# Mutating a minibinder against a Halomonas antitoxin protein

The target is the antitoxin Xre/MbcA/ParS-like toxin-binding domain-containing protein from Halomonas.

Target sequence: MSRQRYTEEFKVEAIKQVTERGHPVAEVVDAEAVLDYVVNVFEDADIAREWLHCEVPALSGSRPMDLLGTSRGRQSIREALGKIECGEFS

Starting binder sequence: SEEERKEVEKLLGIVFKLNFKVMELAQKAEKKAEAEGASEEVFEKLKKMRKRLEDMLETIKEIQKNPDDPHAKLTLKILAIMIKKFEKKLQ

Co-folded model of the target and the binder:
Amino acid sequence: MSRQRYTEEFKVEAIKQVTERGHPVAEVVDAEAVLDYVVNVFEDADIAREWLHCEVPALSGSRPMDLLGTSRGRQSIREALGKIECGEFS
Amino acid sequence: SEEERKEVEKLLGIVFKLNFKVMELAQKAEKKAEAEGASEEVFEKLKKMRKRLEDMLETIKEIQKNPDDPHAKLTLKILAIMIKKFEKKLQ
Repeated sequence: MSRQRYTEEFKVEAIKQVTERGHPVAEVVDAEAVLDYVVNVFEDADIAREWLHCEVPALSGSRPMDLLGTSRGRQSIREALGKIECGEFS
Repeated sequence: SEEERKEVEKLLGIVFKLNFKVMELAQKAEKKAEAEGASEEVFEKLKKMRKRLEDMLETIKEIQKNPDDPHAKLTLKILAIMIKKFEKKLQ
């Protein structure tokens, strides 16, 4: 199974949870962009999925998956990823 | 589990060695940049990278002190990825 195909299945599952909550298309598109960024940072879809379900201290113990539905939550995820890219883990 | 701890201990060894290697590369790059009169911008970028590698080293040491932390394995895997990204920037 190619990494690209596996990445698409991962994104579909995560986005499904956002769309099932009735969010506007623009919110869904932004959620997909955040998920693409997560995969880009970790360069591994399995690690990205594991991180998305992990209680992250930098997010006040929130799971990134639970933050995808709001613009504020998605910005918090982006900020946490930026810190990780700079070597700051928490 | 005992199996989980053994995997964490193996990852600790790998990530610690990788961090030390890349810290040494960063120090060499910093010395070379200073000797060649590189711009202040280049020198500061290298110093920041070394600082981040030092911060990551402290995280590795914290995991070494508590290898049973439920996030230890994931954190070490992520650390390996980030340290390798710094290595690429130095080469």

All structures and effects on binding described here come from computation, and none has been measured.

## I81V

Ile81, on the binder's third helix, rests against the target's Phe42. The mutant with valine here scores above the starting design and becomes the template for further mutations. Val81 keeps the Phe42 contact, and one turn away the binder's Lys77 gains a salt bridge to the target's Glu50. The shorter branched side chain may let the helix settle more comfortably.

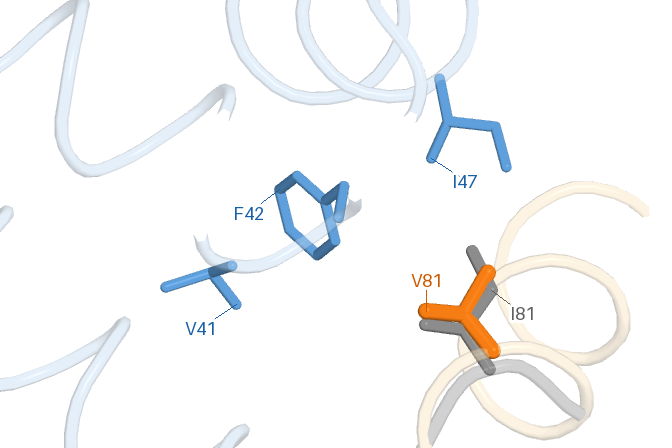
I81V beside the target's Val41, Phe42 and Ile47, with the old side chain in gray, the new one in orange and target residues in blue. Dashes in these pictures mark polar contacts in a single prediction; some don't hold up in repeat predictions, and the text doesn't count them.

## K85L

The binder's Lys85, further along that helix, hydrogen-bonds to the backbone of the target's Asn40 and Val41, and lies along Glu43, forming a salt bridge with it. Leucine is predicted to be very harmful and is not kept. The model can no longer place the binder reliably, probably because a hydrocarbon side chain offers nothing to the backbone carbonyls or the carboxylate.

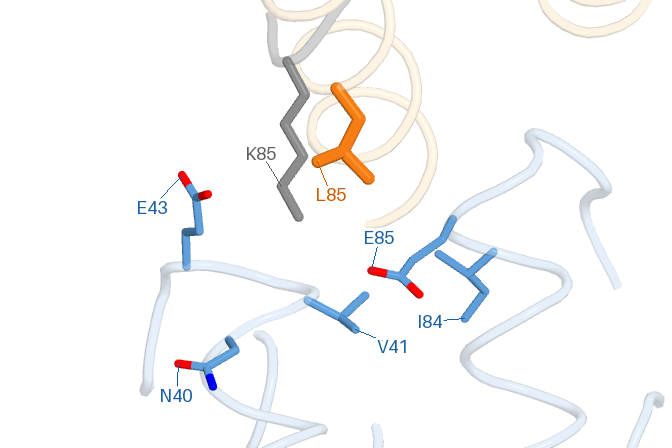
K85L near the target's Asn40, Val41 and Glu43.

## I78T

Ile78, also on the third helix, packs against the target's Phe42 and Phe89. With threonine, the binder is far less likely to bind, by the model, so isoleucine stays. No dependable pose emerges. Threonine retains the branching but is smaller and carries a hydroxyl, presumably a poor exchange between aromatic rings.

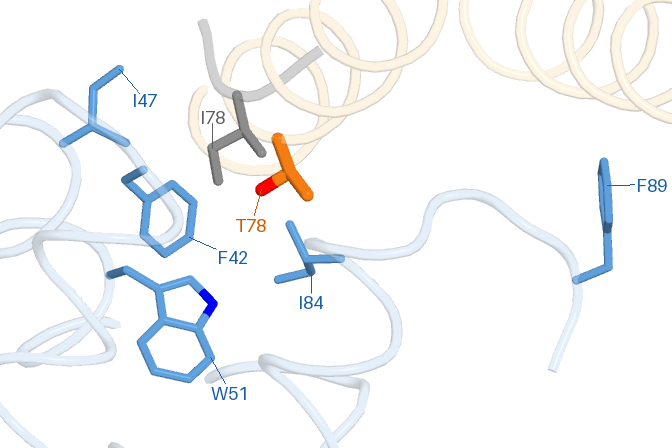
I78T among the target's Phe42, Ile47, Trp51, Ile84 and Phe89.

## I78Y and K85R

This mutant replaces both Ile78, which touches the target's phenylalanines, and Lys85, the partner of Asn40, Val41 and Glu43. It scores far below the template and is dropped. Its docking is uncertain. Tyrosine may be too bulky, or arginine may keep the charge without reproducing lysine's geometry; the two effects cannot be separated.

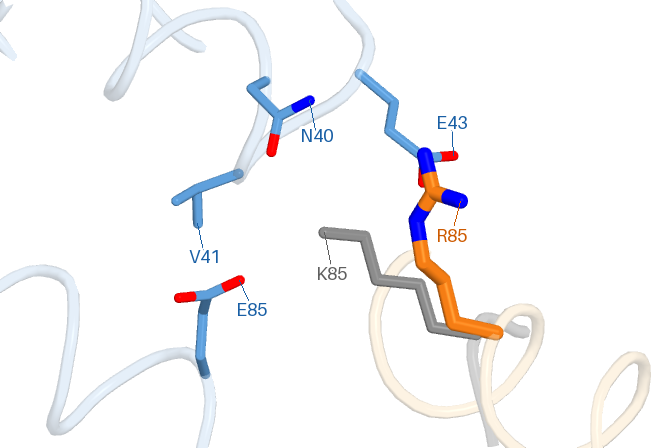
K85R, with the mutant laid onto the earlier design's pose, near the target's Asn40, Val41 and Glu43.

## K77R and L79D

In the template, Lys77 touches the target's Ile47 and pairs with Glu50, while Leu79 leans on Phe89. Together the mutations are predicted to do great harm, and neither is retained. The model finds no convincing complex. A carboxylate beside an aromatic ring is the more obvious suspect, although the arginine may contribute.

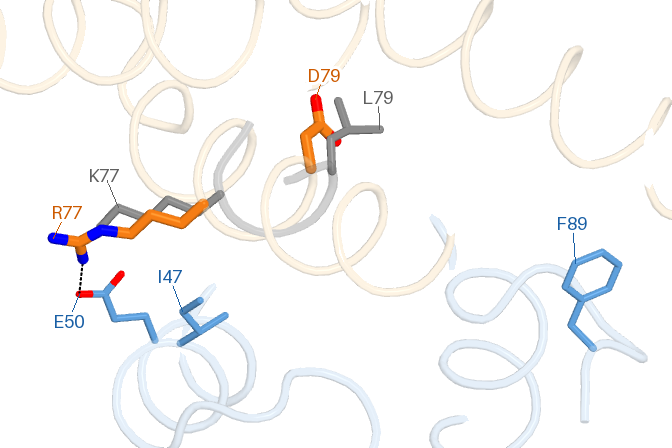
K77R and L79D with the target's Ile47, Glu50 and Phe89.

## L74K

Leu74, early in the binder's third helix, sits against the target's Glu50, Trp51 and Cys54. Lysine scores far below leucine, leaving the template unchanged. The binder's position becomes unclear. Although Glu50 offers an opposite charge, the site probably calls for compact nonpolar packing against the tryptophan and cysteine.

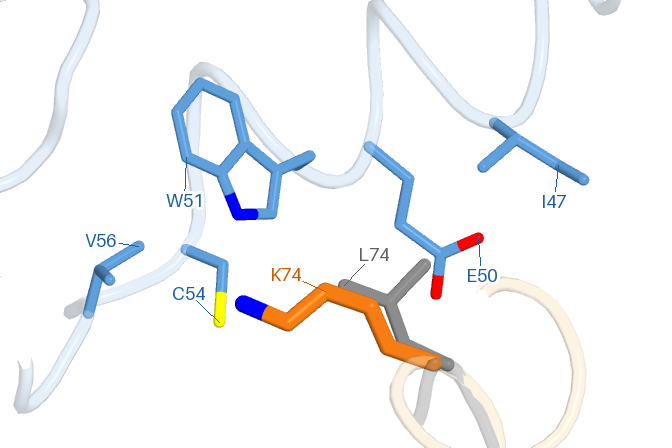
L74K, superposed on the earlier design's pose, beside the target's Glu50, Trp51 and Cys54.

## R52A

On the binder's second helix, Arg52 lies against the target's Cys86 and hydrogen-bonds to its backbone. Alanine is predicted to be very helpful, and this mutant becomes the template. Ala52 only grazes Cys86 and Gly87, and the binder's Met82 loses its contact with Phe89, so the contacts do not explain the gain. Perhaps the long arginine costs more to accommodate than its hydrogen bond repays.

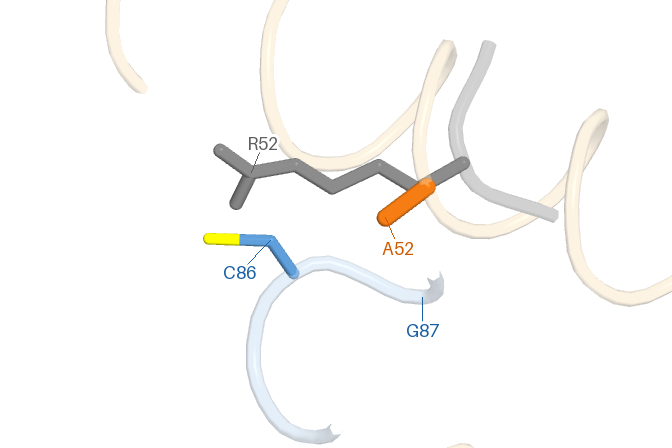
R52A opposite the target's Cys86 and Gly87.

## T59V

Thr59, on the second helix, only brushes the target's Phe89. The valine mutant scores below the template and is set aside. Val59 is just as marginal a neighbor of the ring, so the extra hydrophobicity brings no new packing. The contacts give no reason for the decline.

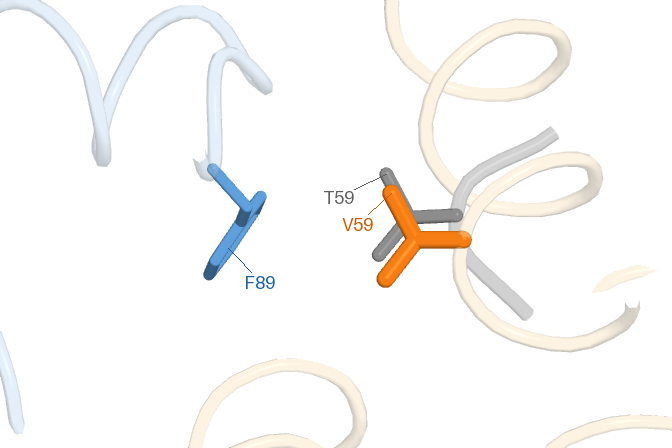
T59V near the target's Phe89.

## K51E

Lys51, also on the second helix, has no lasting contact with the target. Reversing its charge makes the binder less likely to bind, by the model, and lysine is retained. Glu51 finds no partner on the target either. Longer-range repulsion from this acidic target is possible, as is an effect within the binder, but both are conjecture.

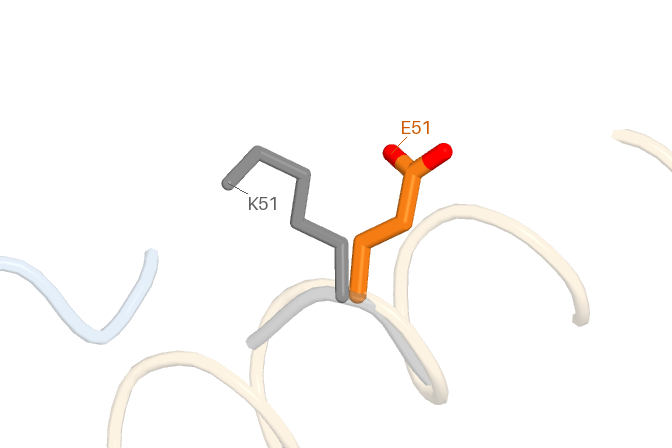
K51E, with no target residue close enough to be drawn.

## H71W and V81R

Both positions are on the third helix: His71 touches the target's Cys54 and hydrogen-bonds to the backbone of Glu55, while Val81 rests on Phe42. The double mutant scores far below the template and is discarded.

The new side chains nevertheless find partners. Trp71 spreads over Trp51, Cys54, Val56 and Pro57, though the Glu55 hydrogen bond is gone. Arg81 hydrogen-bonds to the backbone of Phe42 and Glu43, forms a salt bridge with Glu43 and touches Ile47. Elsewhere, the binder's Ala52, Asp55 and Thr75 pick up Cys86, Gly87 and Phe89 respectively, while its Met56 leaves Phe89. The bulky residues may shift the binder into a poorer fit, though neither can be singled out. Added contacts need not mean better predicted binding.

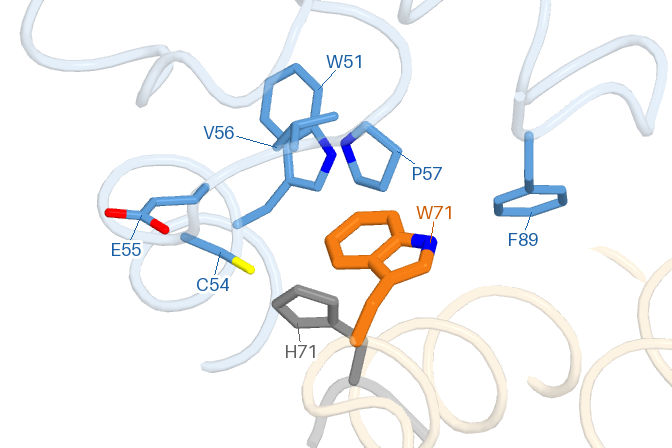
H71W beside the target's Trp51, Cys54, Glu55, Val56 and Pro57.

## K85N

Asparagine replaces the lysine that reaches the target's Asn40 and Val41 backbone and the Glu43 side chain. The predicted harm is large, so Lys85 remains. The model settles on no reliable arrangement. Taken with the leucine result, this suggests that polarity alone is insufficient and that the site needs lysine's reach and charge.

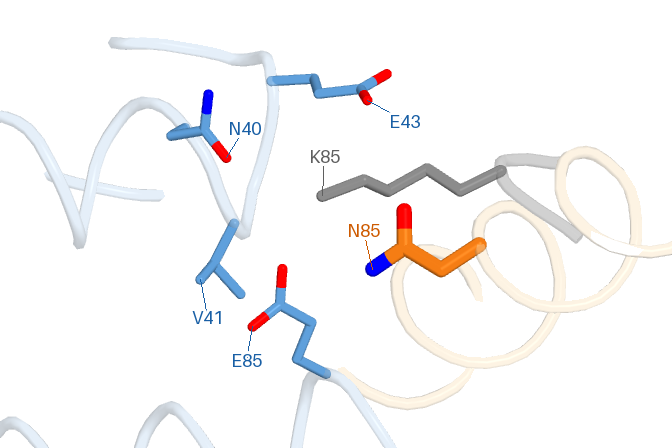
K85N near the target's Asn40, Val41 and Glu43.

## H71F and I78V

His71 contacts the target's Cys54 and Glu55 backbone, and in the current template Ile78 packs against Phe42, Ile47 and Phe89. Changing both yields a mutant that is much less likely to bind, by the model, and it goes no further. Its placement is unresolved. Phenylalanine cannot make histidine's hydrogen bond, and valine may underfill the hydrophobic site; either or both could be responsible.

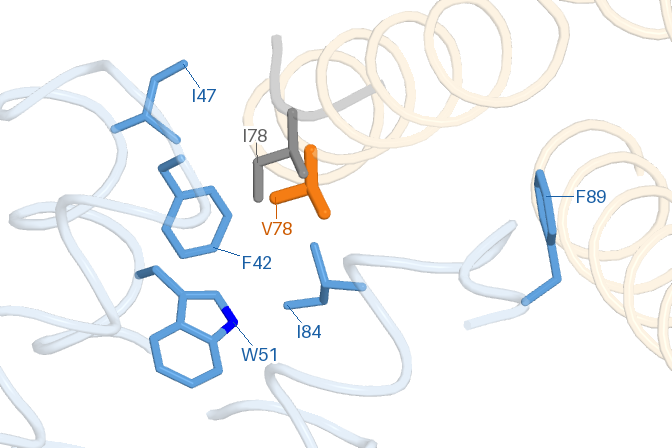
I78V among the target's Phe42, Ile47, Trp51, Ile84 and Phe89.

## L74Y

Here an aromatic ring replaces Leu74 against the target's Glu50, Trp51 and Cys54. Tyrosine scores far below the template, which keeps its leucine. No trustworthy pose is found. Like lysine, tyrosine is longer than leucine and ends in a polar group, so both results fit a snug site that prefers a medium-sized aliphatic residue.

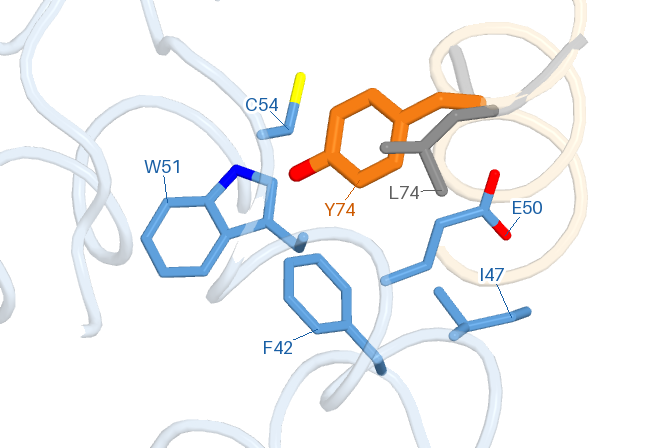
L74Y, placed on the earlier design's pose, with the target's Phe42, Ile47, Glu50, Trp51 and Cys54.

## K77A

Lys77 forms a salt bridge with the target's Glu50. Trimming it to alanine is predicted to be severely harmful, and the mutation is rejected. The binder loses its well-defined placement. The missing charge pair is the likely cause, although the starting design docks without that bridge, so lysine may also contribute in less direct ways.

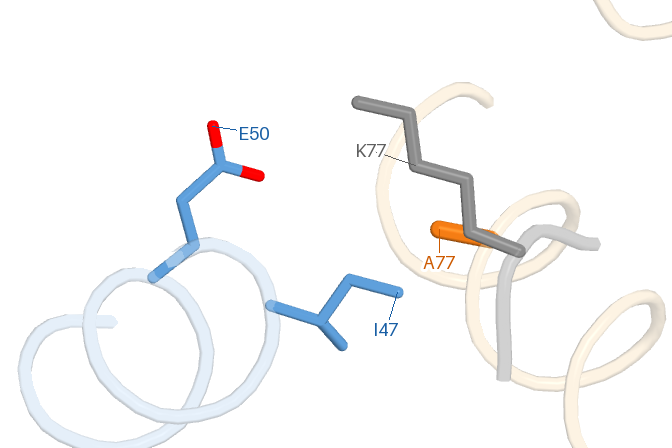
K77A beside the target's Ile47 and Glu50.

## A52Y and K85Y

Tyrosines replace Ala52, which just skims the target's Cys86 and Gly87, and Lys85, which engages Asn40, Val41 and Glu43. This mutant scores far below the template and is abandoned. The model cannot dock it with any assurance. Losing Lys85 could suffice, given the single mutants there, so the result says little about tyrosine at position 52.

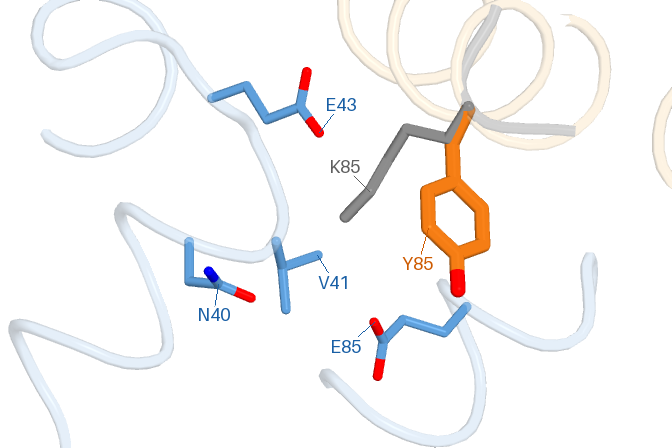
K85Y, overlaid on the earlier design's pose, near the target's Asn40, Val41 and Glu43.

## D55N and M82L

Asp55, on the binder's second helix, makes glancing contact with the target's Gly87. Met82, on the third, packs against Val41, Phe42 and Ile84. With both mutations the binder is more likely to bind, by the model, and this mutant takes over as the template.

Asn55 hydrogen-bonds to the backbone of Cys86 and rests on Gly87, while Leu82 keeps only Ile84. The binder's Ala52 now packs against Cys86 and its Thr75 against Phe89, which Met56 no longer touches. A neutral amide can donate a hydrogen bond and may suit this acidic neighborhood better than aspartate does. Neither mutation is tested alone, however, so the gain belongs to the pair.

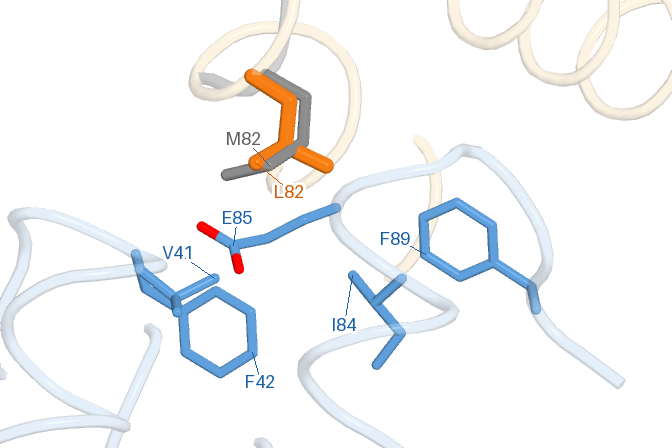
M82L with the target's Val41, Phe42, Ile84 and Phe89.

## A52E and V81H

In this template, Ala52 sits against the target's Cys86 and Val81 against Phe42. The combination is predicted to be highly harmful and is not adopted. Glu52 still touches Cys86, but His81 hardly reaches Phe42. Weaker hydrophobic packing, or a new negative charge near the target's Glu85 and Glu88, could account for the loss.

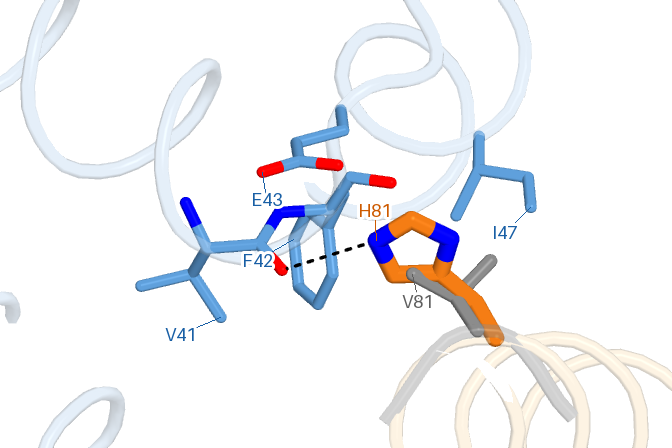
V81H beside the target's Val41, Phe42, Glu43 and Ile47.

## The resulting design

The best design carries R52A, D55N, I81V and M82L. It scores far above the starting binder, and its interface is predicted with confidence.

Final binder sequence: SEEERKEVEKLLGIVFKLNFKVMELAQKAEKKAEAEGASEEVFEKLKKMRKALENMLETIKEIQKNPDDPHAKLTLKILAVLIKKFEKKLQ

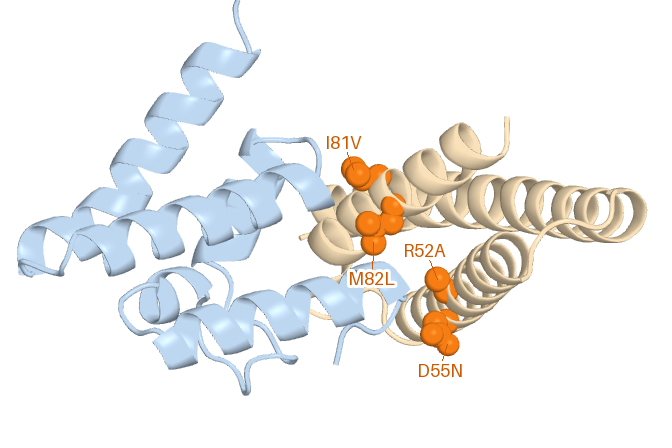
The whole final complex, with the target in pale blue, the binder in pale orange and the side chains that differ from the start as orange spheres.

## What this target wants from a binder

The predictions favor a helix that lays aliphatic side chains across the target's hydrophobic surface. Here the binder's third helix does that work, with Leu74 against Glu50, Trp51 and Cys54, and Ile78 against Phe42, Ile47 and Phe89. Single mutations at either position are predicted to be very costly. Valine is preferred to isoleucine at position 81, over Phe42. Thr75 and Leu79 on Phe89 and Leu82 on Ile84 complete the patch, though their individual contributions are not isolated.

Around this core, the model favors lysines facing the target's glutamates: Lys77 for Glu50, and Lys85 for Glu43 and the backbone of Asn40 and Val41. His71 adds a hydrogen bond to the target's Glu55 backbone; its aromatic replacements score poorly, but only ever in double mutants.

On the second helix, facing the target's Cys86 and Gly87, the predictions favor a small residue at position 52, with Met56 resting on Gly87. They also favor a neutral hydrogen-bond donor at position 55, at least together with Leu82.

The changes to avoid, by these predictions, are polar or oversized side chains in the hydrophobic core, the loss of either interface lysine, and probably added negative charge. Even peripheral positions deserve caution, since Lys51 and Thr59 both score above their replacements while making little or no contact.